# A minibinder against an alanine-rich helix of a nucleotidyltransferase family protein

An exposed alanine, offering little more than a methyl group, lay at the centre of the site addressed on a nucleotidyltransferase family protein from Alphaproteobacteria. A 63-residue minibinder was modelled against this site and altered one substitution at a time, with the best design so far serving as the parent sequence. All structures and outcomes were computed, and none was confirmed by experiment.

Target sequence: MTTPEVGSTRRHGPQVAAIVLAAGVSRRFGAANKLLAEVEGRALVARVVSAVLKSRARPVVVVTGHEAERVRAALAGADVTFVHNARYQEGMGGSVATGIRALGAESDGALVCLGDMPETDAALLDRLIAAFEGAGGAAVVVPTTPSGEQRNPVLWPRGRFADLAALEGEVGAKRLLKGATADLLRVAVEETAQFVDIDTEQELARYRSDPPGSSRGGRQP

Starting binder sequence: MEFTPRQEKILRGAVRILREARARGSEDPELLEAAVRPFRYESPGNPAATEEFIRRLREEAAR

Predicted starting complex, target first:
């Protein structure tokens, strides 16, 4: 009987948190909050959080703002920490900053996830974390398509947290990507449904009518 | 009726949310339904359990 080598690489690897942005006003979604819109009985934000919780990322921090009580209610029982951005109307930059400021010293990186991407994929999140670990925990890790398009979520190393915590207004983390060329690690992805975001009621209707794995007619043959 | 540990966790979270909203003077008529949806999703096809959840939620949040 051989004994595995003692030690756990998990104990020595970078620890990665996830920040789920759920604070925005859904201006192009009419008067309703798109994050609370349901697909098959589940709010969009709940689908995203469920996927993130299936990944290795911990802790999971949800940044609330617009209709914070309803967003929290849609996530009742989820193993998440809520933080509130009272200035959510000023733009997404403040929400990213709020989420980053909530992280403790043990977080070596943070995935910044959008609450309106219902096909967020735990396997992709784990690939991003693994790439981050393999590069020594110092790279900005970004999903990139064959055409060179960068996708969310992006994994940010602790060395960038001061920059993220300084974001304000409508200036999002995307500006920081343009300046991060030296330490940017691209993870190859295909254009798939996992990067779909929902911005309008028409997009929601389309998403509802084409659920994964459905069969014609009965949904269940 | 006894809930599973998972169902109790959902109830406790929902109760806290409704209590905090009441303490702030919030009168959002859709908050209750928003709080019920996670339980309904976790207990599909079980209207009796959902009715019991709503009953317990109203009682405990009112306290």
């Amino acid at each position: 009987m051989t004994t595995p080598e003692v030690g756990s690489t998990r104990r020595h690897g970078p620890q990665v948190a996830a920040i789920v942005l759920a604070a925005g006003v859904s201006r192009r979604f009419g008067a309703a909050n798109k994050l609370l819109a349901e697909v098959e009985g589940r709010a969009l934000v709940a689908r995203v959080v469920s996927a993130v919780l299936k990944s290795r990322a911990r802790p999971v921090v949800v940044v609330t703002g617009h209709e914070a009580e309803r967003v929290r209610a849609a996530l009742a029982g989820a193993d998440v920490t809520f933080v509130h951005n009272a200035r959510y109307q000023e733009g997404m930059g403040g929400s990213v900053a709020t989420g980053i400021r909530a992280l403790g010293a043990e977080s070596d990186g943070a995935l910044v996830c959008l609450g309106d991407m219902p096909e967020t994929d735990a396997a992709l999140l784990d690939r991003l974390i693994a790439a981050f670990e393999g590069a020594g925990g110092a790279a900005v890790v970004v999903p990139t398509t064959p055409s060179g398009e960068q996708r969310n979520p992006v994994l940010w190393p602790r060395g960038r947290f001061a920059d993220l915590a300084a974001l304000e207004g409508e200036v999002g983390a995307k500006r920081l990507l343009k300046g991060a060329t030296a330490d940017l690690l691209r993870v190859a992805v295909e254009e798939t449904a996992q990067f779909v975001d929902i911005d309008t009621e028409q997009e929601l209707a389309r998403y509802r009518s084409d659920p994964p794995g459905s069969s014609r007619g009965g949904r269940q043959p | 009726m006894e809930f599973t540990p998972r169902q109790e966790k959902i109830l406790r979270g929902a109760v806290r949310i409704l209590r905090e909203a009441r303490a702030r003077g919030s009168e959002d008529p859709e908050l209750l339904e928003a709080a019920v949806r996670p339980f309904r999703y976790e207990s599909p096809g079980n209207p009796a359990a959902t009715e019991e959840f709503i009953r317990r939620l109203r009682e405990e949040a009112a306290r």

That alanine, target Ala73, shared a helix with Ala74 and the charged Glu69, Arg70 and Arg72. Ala76 and Gly77 followed in a loop, and the stretch from Leu36 to Arg42 ran alongside. The binder met this surface with two helices and their connecting loop.

## The central helix and the flanking loop

Predicted affinity after I17M was greatly diminished relative to the starting sequence. Ile17, in binder helix 1, had rested against target Arg72 and Ala73, whereas methionine kept only the Arg72 contact. The longer, unbranched side chain probably fitted poorly over the alanine.

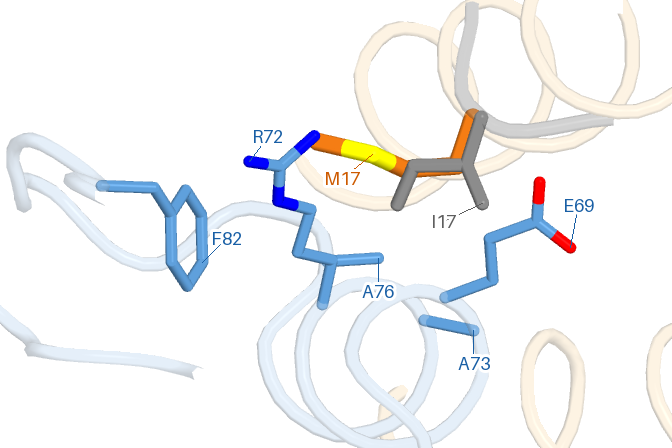
I17M, with the old side chain in gray, the new one in orange, and target Glu69, Arg72, Ala73, Ala76 and Phe82 in blue. These views use one predicted model apiece and draw its polar contacts as dashes; the text counts only contacts that most of the models share.

The I17V design was expected to bind more strongly than the starting sequence, and it became the parent sequence. Valine touched target Arg72 and Ala73 as isoleucine had, so the contacts alone did not explain the gain. A side chain still branched at the β-carbon, but one carbon smaller, may have let the helices settle together more easily.

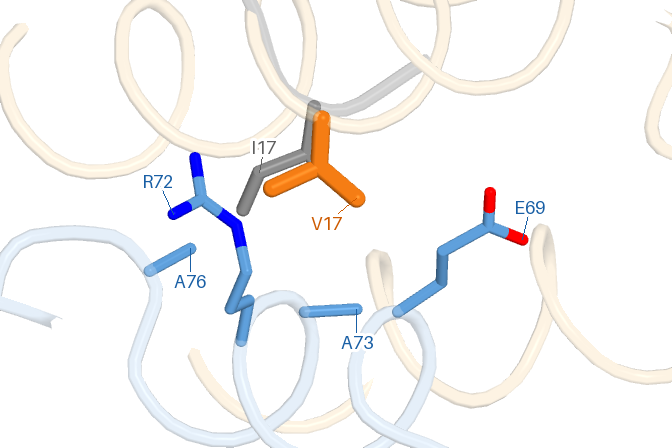
I17V beside target Glu69, Arg72, Ala73 and Ala76.

Binding after A35L was predicted to be sharply reduced. Ala35, in binder helix 2, had only grazed target Ala73. Leucine made fuller contact, while target Arg70 lost its packing with binder Leu31 and gained a salt bridge with binder Glu30. The added bulk seemed to disturb its neighbours.

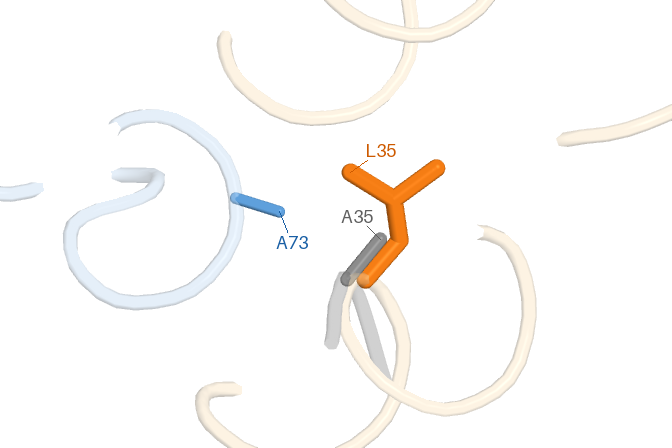
A35L opposite target Ala73.

The substitution Y41N was made in helix 2, and the computed outcome was a steep decline in binding. Binder Tyr41 had lain across target Gly41 and Arg42, but asparagine reached only Arg42, and the salt bridge from binder Glu20 to target Arg72 also disappeared. A small amide presumably could not replace the broad face of a ring.

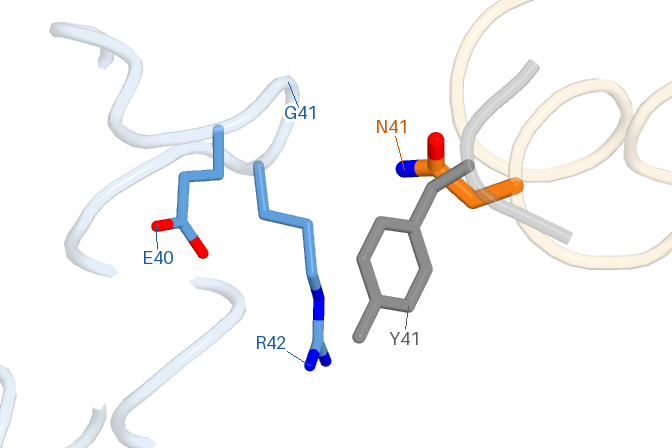
Y41N beside target Glu40, Gly41 and Arg42.

In the predictions, the A35I design performed far worse than the parent sequence. Like alanine, isoleucine scarcely met target Ala73, and binder Glu30 gained a salt bridge to target Arg70, so the contacts gave no clear cause. Together with the leucine result, this suggested little room for bulk at position 35.

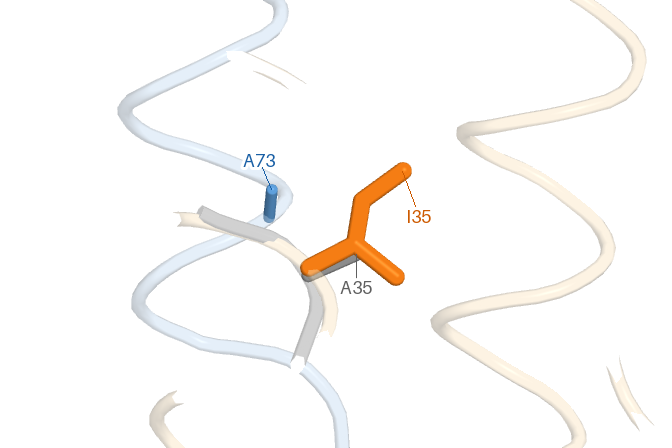
A35I opposite target Ala73.

Modelled affinity was greatly diminished by P38L. Pro38, in binder helix 2, had sat against target Ala74, but the leucine variant could not be placed reliably on the target, leaving its contacts unknown. A projecting hydrocarbon may have been ill suited to the end of the target helix, where backbone groups tend to be exposed.

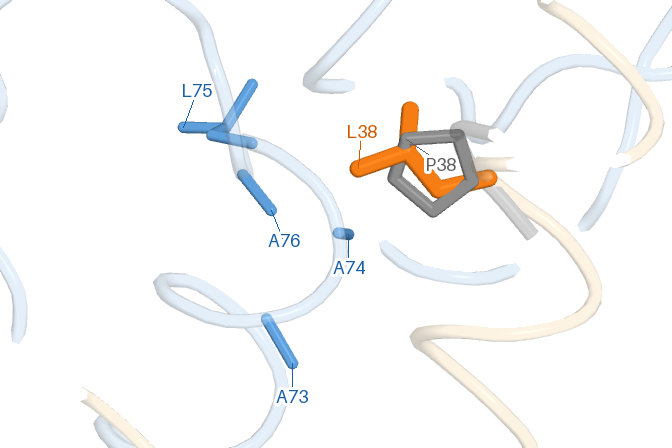
P38L laid onto the parent's pose, with target Ala73, Ala74, Leu75 and Ala76.

For L31I, binding was expected to be weaker than that of the parent sequence. Leu31, in binder helix 2, had packed against target Glu69 and Arg70, both of which have nonpolar stems beneath their charges. Isoleucine retained only Glu69, and binder Ser26 lost its hydrogen bond to that residue. New packing by binder Val17 and Ala34 apparently did not compensate for moving the branch nearer the backbone.

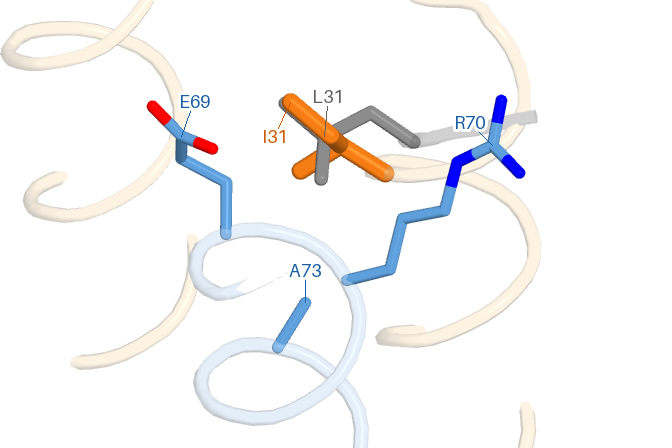
L31I with target Glu69, Arg70 and Ala73.

## Helix 1 and the loop at target Ala76 and Gly77

Predicted binding after A14D was severely reduced. Binder Ala14 had made marginal contact with target Ala76, and no dependable arrangement of the complex emerged with aspartate. A likely reason was the cost of confining a charge against a nonpolar surface with no partner for it.

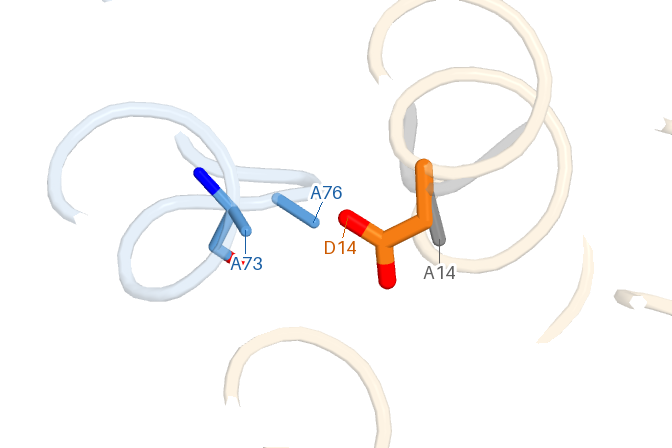
A14D laid onto the parent's pose, with target Ala73 and Ala76.

The substitution I10M brought a decline in computed binding. Both side chains at binder position 10 merely brushed target Ala76 and Gly77, so their contacts left the result unexplained. Methionine's greater flexibility may have contributed.

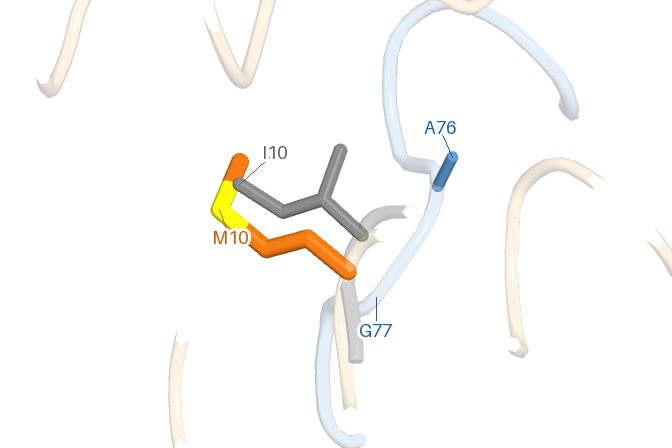
I10M near target Ala76 and Gly77.

Against the target, the R6Y design was predicted to perform worse than the parent sequence. Binder Arg6 had donated a hydrogen bond to the backbone of target Gly77, which tyrosine hardly reached. Either the missing bond or an awkward fit of the rigid ring could have been responsible, and this design alone could not separate them.

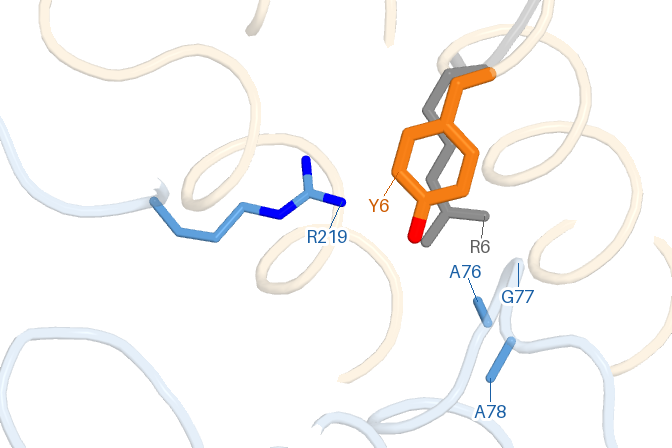
R6Y near target Ala76, Gly77, Ala78 and Arg219.

## Helix 2 and the connecting loop

With A35S, predicted affinity stayed about level, and alanine was kept. Serine touched target Ala73 as lightly as alanine had. Since a small polar residue was tolerated where two larger hydrophobic ones were not, size appeared to be the main constraint at binder position 35.

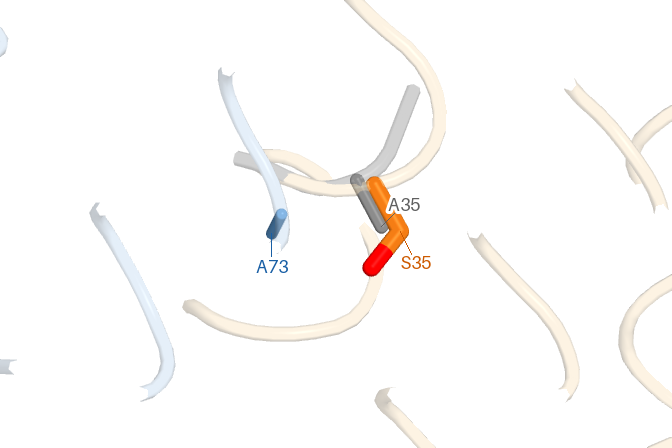
A35S opposite target Ala73.

The A34L design was expected to bind more strongly than the parent sequence, and the substitution was carried forward with I17V. Binder Ala34 had only skimmed target Arg70, Ala73 and Ala74, whereas leucine packed against target Leu36 and Arg70. Binder Ile10 also settled onto target Ala76, although binder Arg37 lost its salt bridge to target Glu38. Leucine probably filled a nonpolar space that alanine had left open, just one position from where the same side chain had been costly.

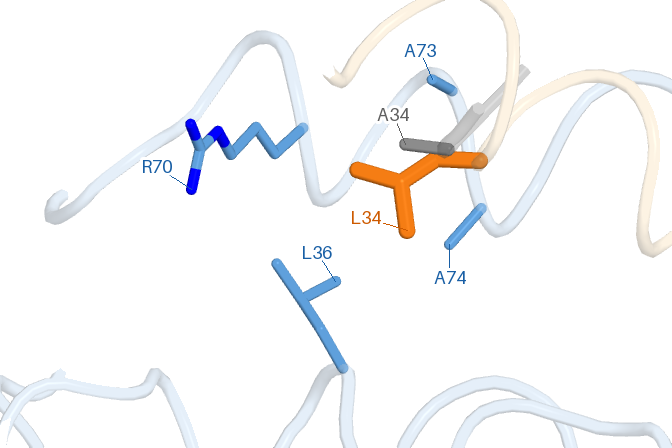
A34L with target Leu36, Arg70, Ala73 and Ala74.

Modelled binding after S26R was essentially unchanged, and serine remained in the binder's loop. Its hydrogen bond to target Glu69 gave way to a salt bridge, and binder Val17 and Arg6 gained contacts with target Glu69 and Gly77, respectively. Competition from water and the cost of ordering a long side chain may have cancelled any benefit.

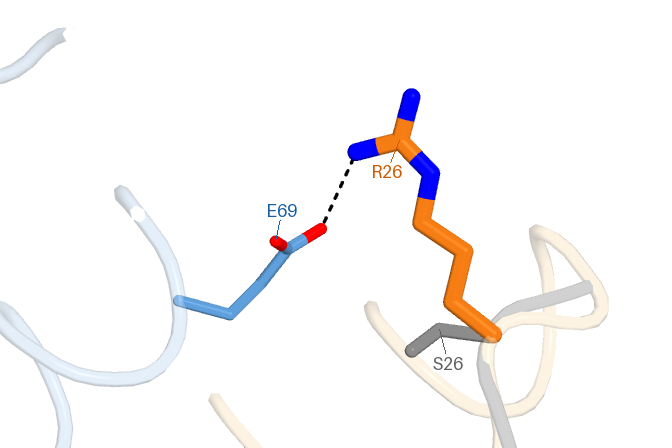
S26R beside target Glu69.

When P38N was introduced, the computed outcome was an improvement in binding, and the substitution joined the parent sequence. Asparagine preserved the packing against target Ala74 and added a hydrogen bond to the backbone of target Ala76. Binder Leu34 now reached target Ala73, while binder Arg37 regained its salt bridge to target Glu38 and leaned on target Arg42. In the binder's loop, Ser26 lost its hydrogen bond to target Glu69, and Asp28 its packing with target Arg70. Because the similarly sized leucine had fared badly, the amide was a likelier source of the gain than removal of proline alone.

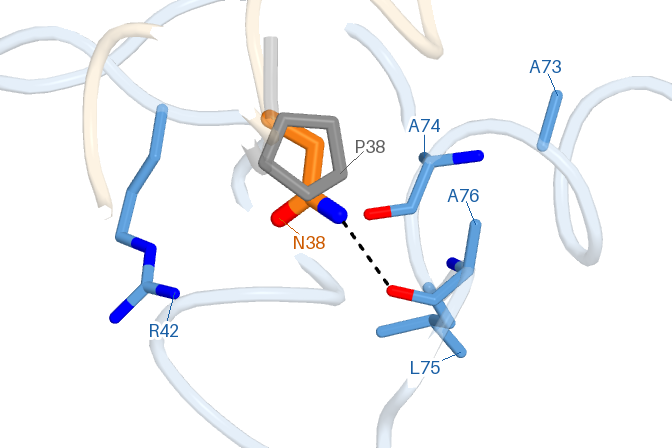
P38N with target Arg42, Ala73, Ala74, Leu75 and Ala76.

The Y41F design was predicted to perform on par with the parent sequence and was not adopted. Phenylalanine covered target Gly41 and Arg42 just as tyrosine had. Considered alongside Y41N, this implied that the ring mattered and the hydroxyl was dispensable.

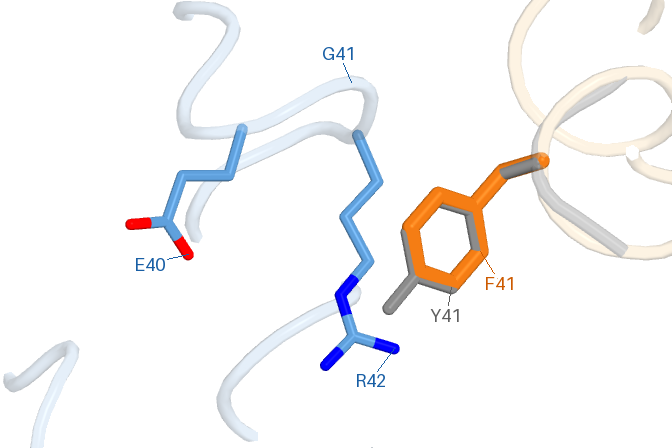
Y41F beside target Glu40, Gly41 and Arg42.

Predicted affinity fell far below that of the parent sequence with L34E. Binder Leu34 had been lodged against target Leu36, Arg70 and Ala73, and the glutamate variant yielded no trustworthy model of the complex. Although the nearby arginine offered an opposite charge, the position appeared to face mainly hydrocarbon, where a carboxylate would be costly to bury.

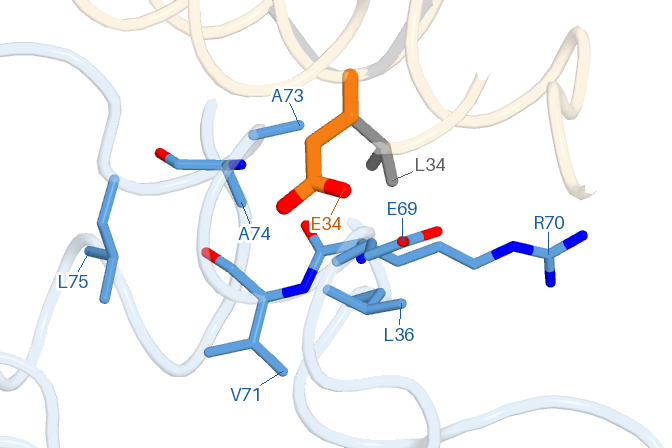
L34E laid onto the parent's pose, with target Leu36, Glu69, Arg70, Val71, Ala73, Ala74 and Leu75.

## The edge of the site at target Gly77

For R6Q, binding was expected to be comparable to that of the parent sequence, which kept its arginine. Glutamine lost the hydrogen bond to the backbone of target Gly77 and formed no persistent contact in its place. That bond therefore seemed to contribute little, and the earlier decline with tyrosine more probably arose from the ring itself.

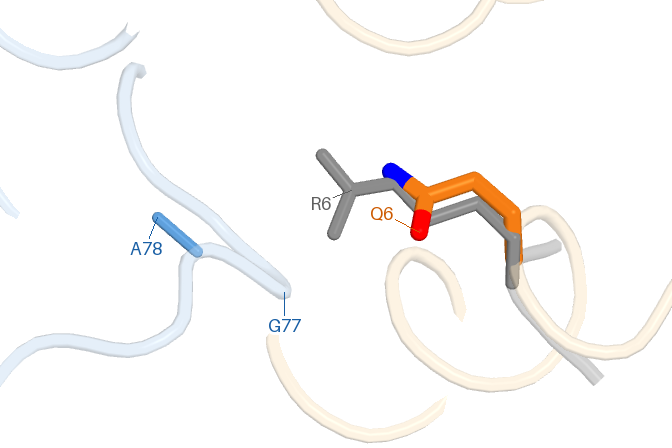
R6Q near target Gly77 and Ala78.

## The interface as a whole

The best design overall was I17V/A34L/P38N. It was predicted to bind far better than the starting sequence, and its interface was modelled with confidence.

Final binder sequence: MEFTPRQEKILRGAVRVLREARARGSEDPELLELAVRNFRYESPGNPAATEEFIRRLREEAAR

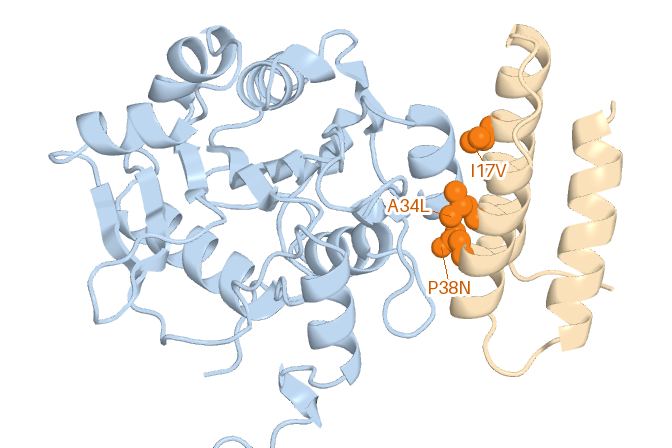
The final complex, with the target in pale blue, the binder in pale orange and the side chains of I17V/A34L/P38N as orange spheres.

The predictions favored closely sized nonpolar side chains over the target's central helix. On the binder, these were a compact valine at position 17 above target Ala73, a leucine at 31 across target Glu69 and Arg70, and a leucine at 34 reaching target Leu36. Further along helix 2, they favored asparagine at 38, able to bond to the target backbone, and an aromatic ring at 41 over target Gly41 and Arg42.

Around this core, binder Glu20, Arg24, Asp28, Arg37 and Glu42 formed salt bridges with target Arg72, Glu69, Arg70, Glu38 and Arg42, respectively. None of these was substituted, so their individual worth remained unknown. Polar exchanges at the rim, to glutamine at binder position 6 or arginine at 26, made little predicted difference.

The predictions argued most strongly against acidic residues at binder positions 14 and 34, bulk at 35, methionine at 17, leucine at 38 and loss of the ring at 41. Tyrosine at 6, methionine at 10 and isoleucine at 31 were also disfavored. On this alanine-rich surface, added hydrophobic bulk appeared to help only where there was space to fill.